Engineer: The site combines exposed hydrophobic side chains with charged groups and loop backbone, so a binder has to cover the former without stranding the latter. The target is the molybdopterin synthase sulfur carrier subunit from a Candidatus Bathyarchaeota archaeon, and the binder is a nanobody.

Target: MSLETKTVEIRVRLLGFLARLYGSDEITLRFDEKPRLIELLGKLAGRKRRFRRALFDEEGDLRWNILLLVNRRDVSVLDGLDTRLKDGDEVVLAPISHGS

Starting nanobody: QVQLVESGGGLVQAGGSLRLSCAASGRLEHVWSLGWFRRAPGKEREFVATIRVNSGITFYTDSVKGRFTISRDHAKNTVSLQMNSLRPEDTAVYYCAAIPVIVDDDLVLIDTYWGQGTRVTVSA

Computed backbone of the complex, before any changes:
Amino acid sequence: MSLETKTVEIRVRLLGFLARLYGSDEITLRFDEKPRLIELLGKLAGRKRRFRRALFDEEGDLRWNILLLVNRRDVSVLDGLDTRLKDGDEVVLAPISHGS
Amino acid sequence: QVQLVESGGGLVQAGGSLRLSCAASGRLEHVWSLGWFRRAPGKEREFVATIRVNSGITFYTDSVKGRFTISRDHAKNTVSLQMNSLRPEDTAVYYCAAIPVIVDDDLVLIDTYWGQGTRVTVSA
């Protein structure tokens, strides 16, 4: 029996205040199977309550001011939070700020 | 780069309806989101509603959910806000916003363009 398990590695980049809240601007997350984006976001946030609140509202919906990209494509033209990720994918989270 | 012209503001009684319109022109190919913000007297500009240009997904601030509807006419490059069941606290100057996003390898460039604003007054 081989003890090797293929690991799915996803690189996450955080921009703006999200990086500051998290404490890092780049994180590598590993999964045993190809995750959905929502599963990745759950693992990313973990117990970081302020970070989780910056991404999701009380109903658990993504906030209006969060840009989510998978391999440089907006998830809204993919399957949204159900988008399936694969080894080597890059996920970018960026807050949208509005000037006055 | 992007020009926005709002229209449709005015004076309306509480419980009434009003439809705001925003004509967008200029360099629109990178616009990620179109939306509406508002500024009440003595307050900061606040988010009201947005629509994702490519997907049509919409977002609303809690106080307007179920009462306001954002929509887009792709052919006319127009975004609209249908405002029903208006309340005096909806009184504000409403601004159209366009948010282009450019993605180039390691760069994500985000900007915001604003219209001039259109005044909405809701009387008791």
């Amino acid at each position: 029996m081989s003890l090797e398990t293929k690991t799915v590695e996803i690189r996450v980049r955080l921009l703006g205040f999200l990086a500051r809240l998290y404490g890092s601007d780049e994180i590598t997350l590993r999964f045993d199977e190809k995750p959905r984006l929502i599963e990745l976001l759950g693992k990313l946030a973990g117990r970081k309550r302020r970070f989780r609140r910056a991404l999701f509202d009380e109903e658990g919906d993504l906030r209006w001011n969060i840009l989510l990209l998978v391999n440089r494509r907006d998830v809204s033209v993919l399957d949204g939070l159900d988008t399936r990720l694969k080894d080597g994918d890059e996920v970018v989270l960026a807050p949208i700020s509005h000037g006055s | 780069q992007v020009q926005l012209v709002e229209s449709g503001g005015g004076l309306v009684q509480a419980g009434g309806s009003l439809r705001l319109s925003c004509a967008a022109s200029g360099r629109l190919e990178h616009v990620w989101s179109l939306g509406w913000f508002r500024r009440a007297p003595g307050k900061e500009r606040e988010f009201v509603a947005t629509i994702r240009v490519n997907s049509g997904i919409t977002f609303y601030t809690d106080s307007v959910k179920g009462r306001f509807t954002i929509s887009r006419d792709h052919a006319k490059n127009t975004v609209s806000l249908q405002m029903n069941s208006l309340r005096p606290e909806d009184t504000a100057v409403y601004y159209c916003a366009a948010i282009p996003v450019i993605v180039d390898d390691d760069l994500v460039l985000i900007d915001t363009y604003w219209g001039q604003g259109t005044r909405v007054t809701v009387s008791a």

Analyst: Every structure and binding effect here is a computational prediction, not a measurement. Numbering runs sequentially along each chain, without an antibody scheme. Each mutant is compared with the parent, the best design so far.

Engineer: Suppose T112I were present. Would this be a poorer binder?

Analyst: No, a better one by prediction, and it becomes the parent. In CDR3, Thr112 hydrogen-bonds to the backbone of target Ser97, whereas Ile112 rests against target His98. Covering that ring seems worth more than the polar bond.

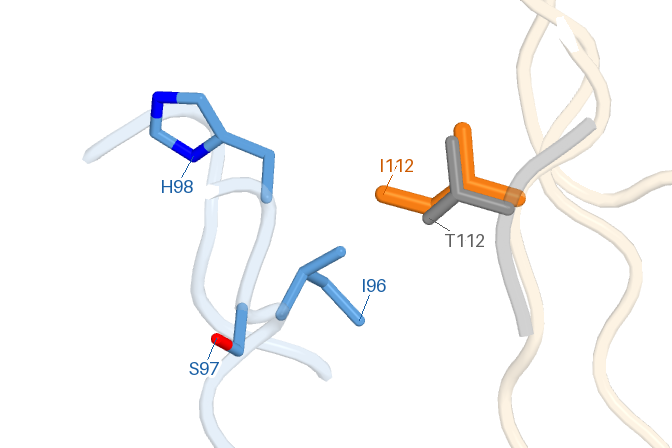
T112I, with the old side chain gray, the new one orange, and target Ile96, Ser97 and His98 blue. Dashes in these pictures mark polar contacts in a single prediction; the text goes by what most predictions agree on, which may be fewer bonds.

Engineer: How would binding shift with I112S?

Analyst: It would likely weaken, so Ile112 stays. Serine only grazes target His98 and Gly99, and is probably too small to replace isoleucine's packing.

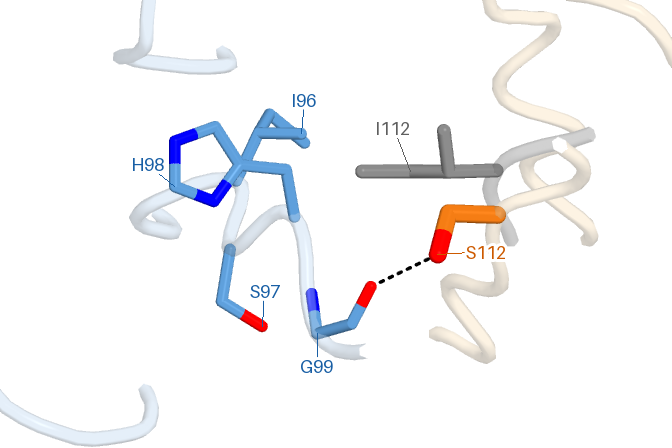
I112S beside target Ile96, Ser97, His98 and Gly99.

Engineer: Claim: W32M+I112T binds better than the parent. Agree or disagree?

Analyst: Disagree; it is predicted to bind far worse. The parent's Trp32, in CDR1, lies against target Leu67, Asp74 and Ile96 and hydrogen-bonds to Asp74, while Ile112 covers target His98. The mutant cannot be placed reliably, and the two replacements' shares of the loss are unclear.

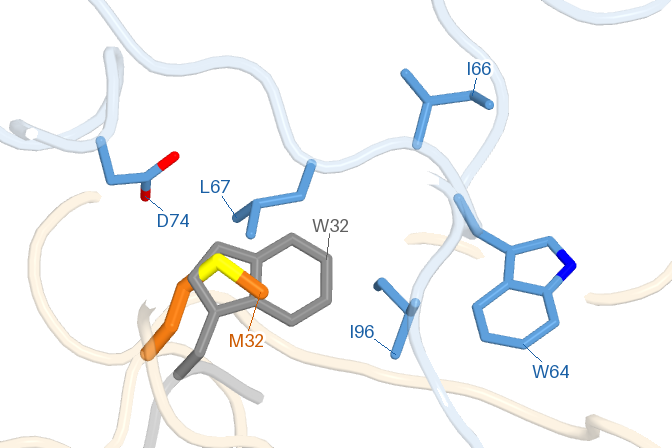
W32M among target Leu67, Asp74 and Ile96.

Engineer: Is binding worse or better with F59L?

Analyst: Far worse, as modelled. Phe59 in CDR2 presses against target Arg63 and Trp64. Leucine yields no trustworthy binding geometry, so I can only infer that those flat side chains favor an aromatic partner.

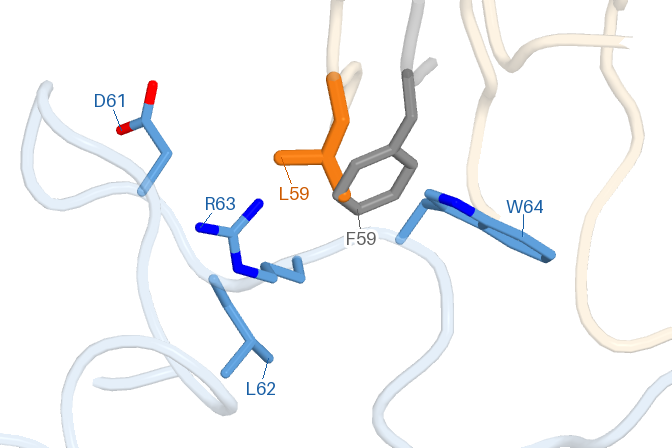
F59L beside target Arg63 and Trp64.

Engineer: Is R52Y bad news for binding?

Analyst: Yes, the predicted loss is large. Arg52 in CDR2 hydrogen-bonds to the backbone of target Trp64. The mutant's placement is uncertain, but a rigid tyrosine probably cannot put a donor where flexible arginine does.

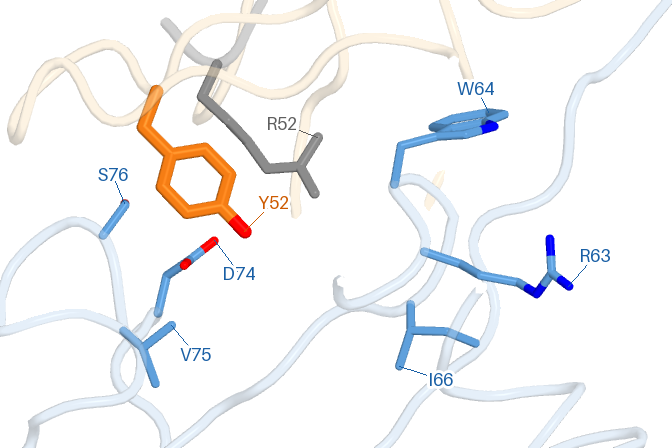
R52Y near target Arg63, Trp64 and Ile66.

Engineer: Does L107D weaken or strengthen binding?

Analyst: Neither; computed binding is steady, and the parent stays. This CDR3 position makes no lasting target contact with either side chain. Elsewhere, binder Thr50 gains contact with target Trp64, while binder Phe59 loses target Arg63.

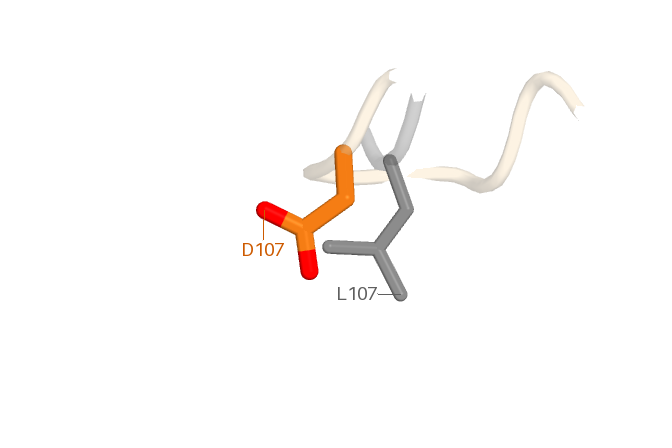
L107D, with no target residue close enough to draw.

Engineer: Suppose R52I were present. Would the nanobody bind more poorly?

Analyst: Yes, far more poorly by prediction. The bond to target Trp64's backbone disappears, and isoleucine merely brushes target Ser76. Together with tyrosine, this suggests that bulk cannot substitute for arginine's reach and hydrogen bonding.

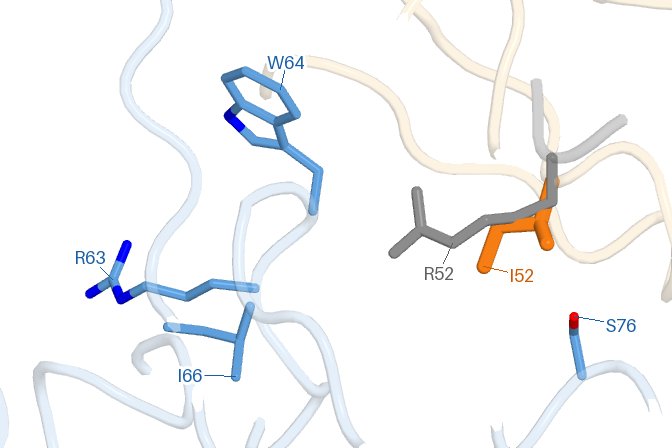
R52I near target Trp64 and Ser76.

Engineer: How would binding shift with D105L?

Analyst: It would probably not shift, and the replacement is not kept. Asp105 in CDR3 scarcely meets target Arg72 in this parent. Leu105 makes a backbone hydrogen bond to it, which requires no particular side chain.

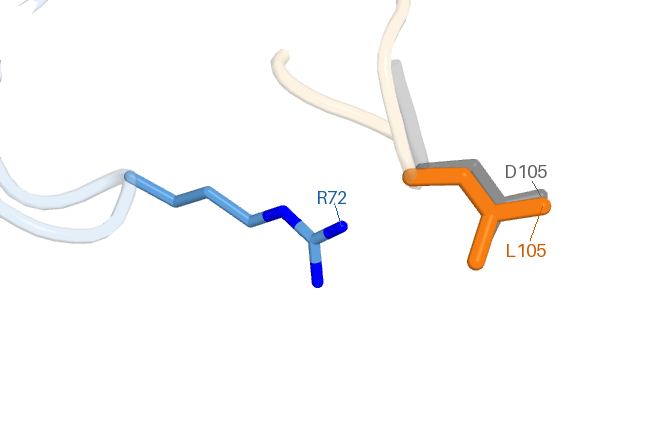
D105L beside target Arg72.

Engineer: Claim: W32H improves on the parent. Agree or disagree?

Analyst: Disagree; expected binding is worse. Histidine keeps the contacts with target Leu67 and Asp74, hydrogen bond included, but loses Ile96. Tryptophan's larger ring system apparently matters for spanning the hydrophobic patch.

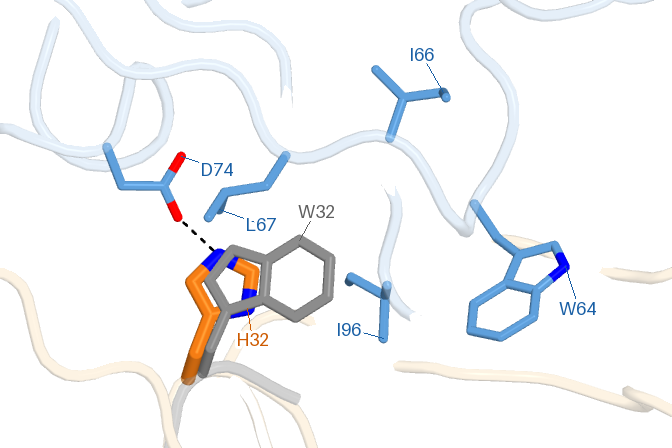
W32H among target Leu67, Asp74 and Ile96.

Engineer: Is binding worse or better with W32N+R52V?

Analyst: Far worse in the prediction, with no dependable arrangement of the complex. Asparagine lacks the rings that cover target Leu67 and Ile96, and valine's side chain cannot bond to target Trp64's backbone. Either or both could be responsible.

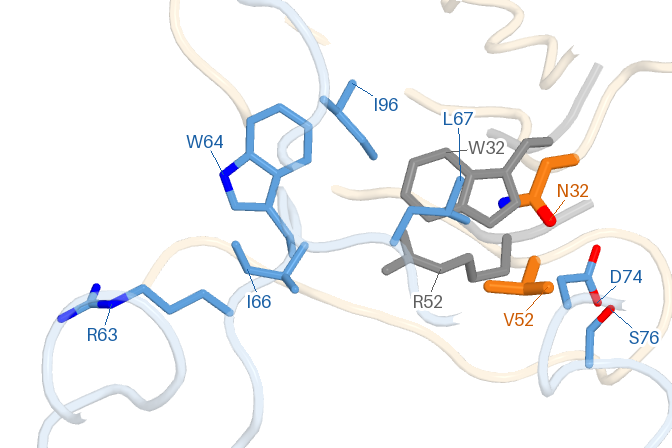
W32N+R52V near target Trp64, Leu67, Asp74 and Ile96.

Engineer: Is I112K bad news for binding?

Analyst: Yes, predicted binding falls sharply. Lysine touches and hydrogen-bonds to target Ser97 but gives up isoleucine's contact with His98. As with threonine and serine, a polar group seems a poor trade for nonpolar packing here.

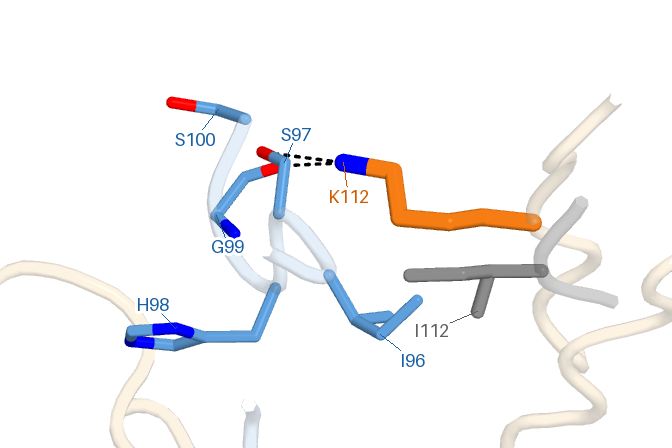
I112K beside target Ile96, Ser97 and His98.

Engineer: Does S55N weaken or strengthen binding?

Analyst: It strengthens modelled binding, and this mutant becomes the parent. Both side chains at this CDR2 position sit against target Ser76, but binder Asn54 now meets Ser76 too, and binder Trp32 adds target Ile66. The benefit may come from seating the surrounding residues more closely.

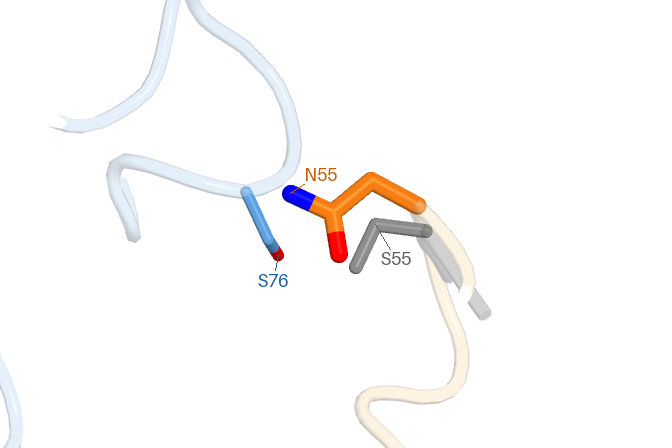
S55N beside target Ser76.

Engineer: Suppose D111T were present. Would this be a poorer binder?

Analyst: No, it is predicted to be about as good, so the parent stands. Neither residue at this CDR3 position holds a target contact, which may explain the indifference to charge.

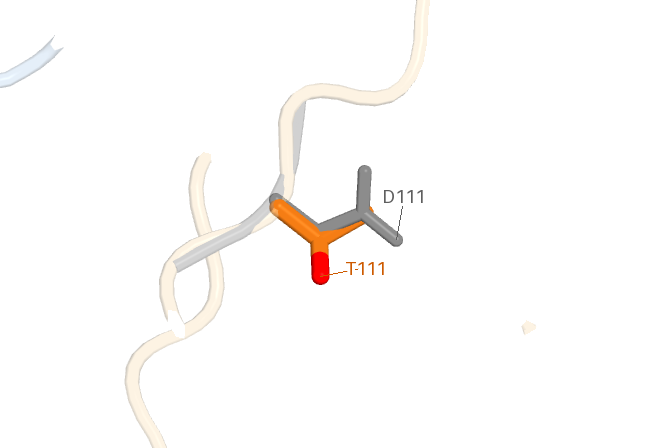
D111T, with no target residue near enough to show.

Engineer: How would binding shift if the present parent took on D105L?

Analyst: It would probably not shift, so Asp105 remains. Aspartate and leucine both make the backbone hydrogen bond to target Arg72, and their very different side chains seem to contribute little.

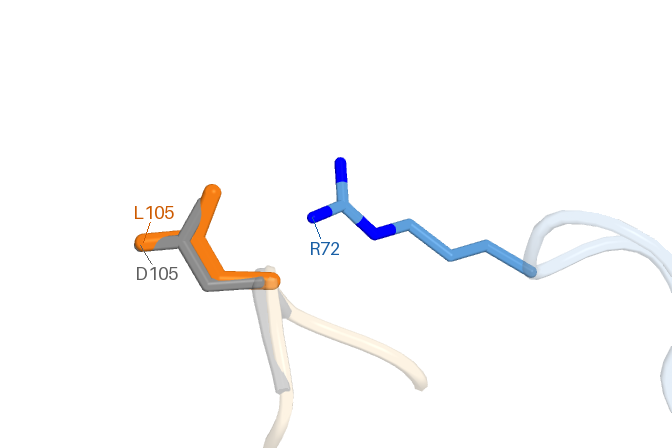
D105L next to target Arg72.

Engineer: Claim: D105G+D111T binds better than the parent. Agree or disagree?

Analyst: Agree, computed binding improves, and both replacements carry forward. Gly105 keeps the backbone bond to target Arg72, Thr111 still has no stable contact, and binder framework Lys65 gains a salt bridge with target Glu59. Since D111T alone changes little, glycine's flexibility may help, by itself or together with threonine. The local contacts do not explain the gain.

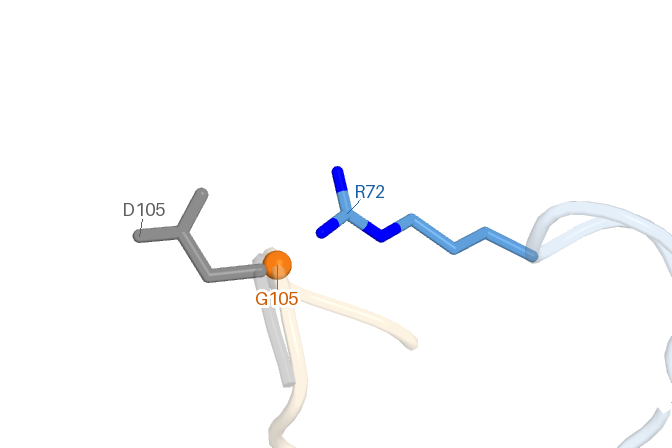
D105G beside target Arg72.

Engineer: Is binding worse or better with N55T?

Analyst: Far worse by prediction, so Asn55 stays. Threonine still meets target Ser76, but binder Asn54 loses its packing and hydrogen bond there, and binder Trp32 loses target Ile66. Unlike serine and asparagine, threonine branches next to the backbone, which may distort the loop.

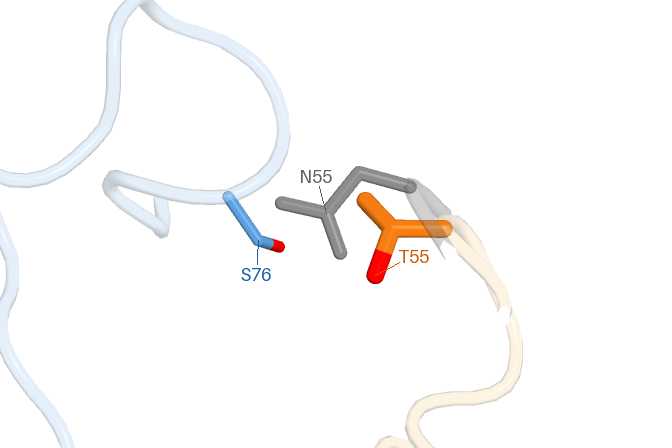
N55T beside target Ser76.

Engineer: Which design ranks highest overall?

Analyst: S55N+D105G+D111T+T112I, which is predicted to bind far better than the start and has a confidently modelled interface.

Its sequence: QVQLVESGGGLVQAGGSLRLSCAASGRLEHVWSLGWFRRAPGKEREFVATIRVNNGITFYTDSVKGRFTISRDHAKNTVSLQMNSLRPEDTAVYYCAAIPVIVDGDLVLITIYWGQGTRVTVSA

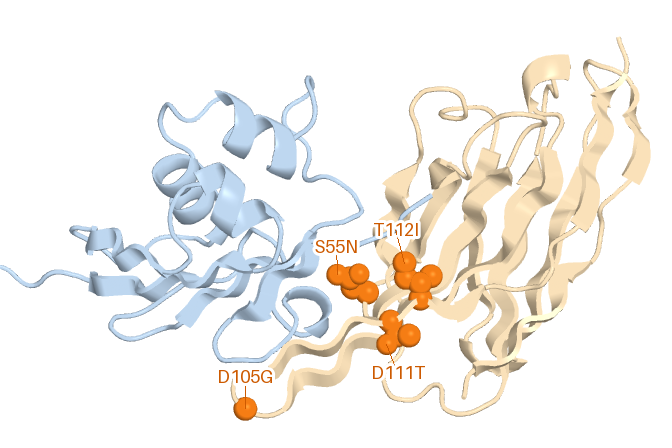
The final complex, with the target pale blue, the binder pale orange, and side chains that differ from the start as orange spheres.

Engineer: What does this target want from a binder?

Analyst: The predictions favor broad nonpolar cover with well-placed hydrogen bonds. Binder Trp32 spans target Ile66, Leu67 and Ile96 while bonding to Asp74. Aromatic Phe59, alongside framework Phe37 and Phe47, packs around target Trp64, whose backbone takes a bond from the binder's long Arg52. Hydrophobic Ile112 covers target Ile96 and His98, and Asn55 suits the loop beside target Ser76.

Gly105 with Thr111 is favored as a pair, while the single replacements at binder positions 105, 107 and 111 make little difference. The predictions argue against a smaller side chain at 32, tyrosine or isoleucine at 52, threonine at 55, leucine at 59, and polar or charged residues at 112.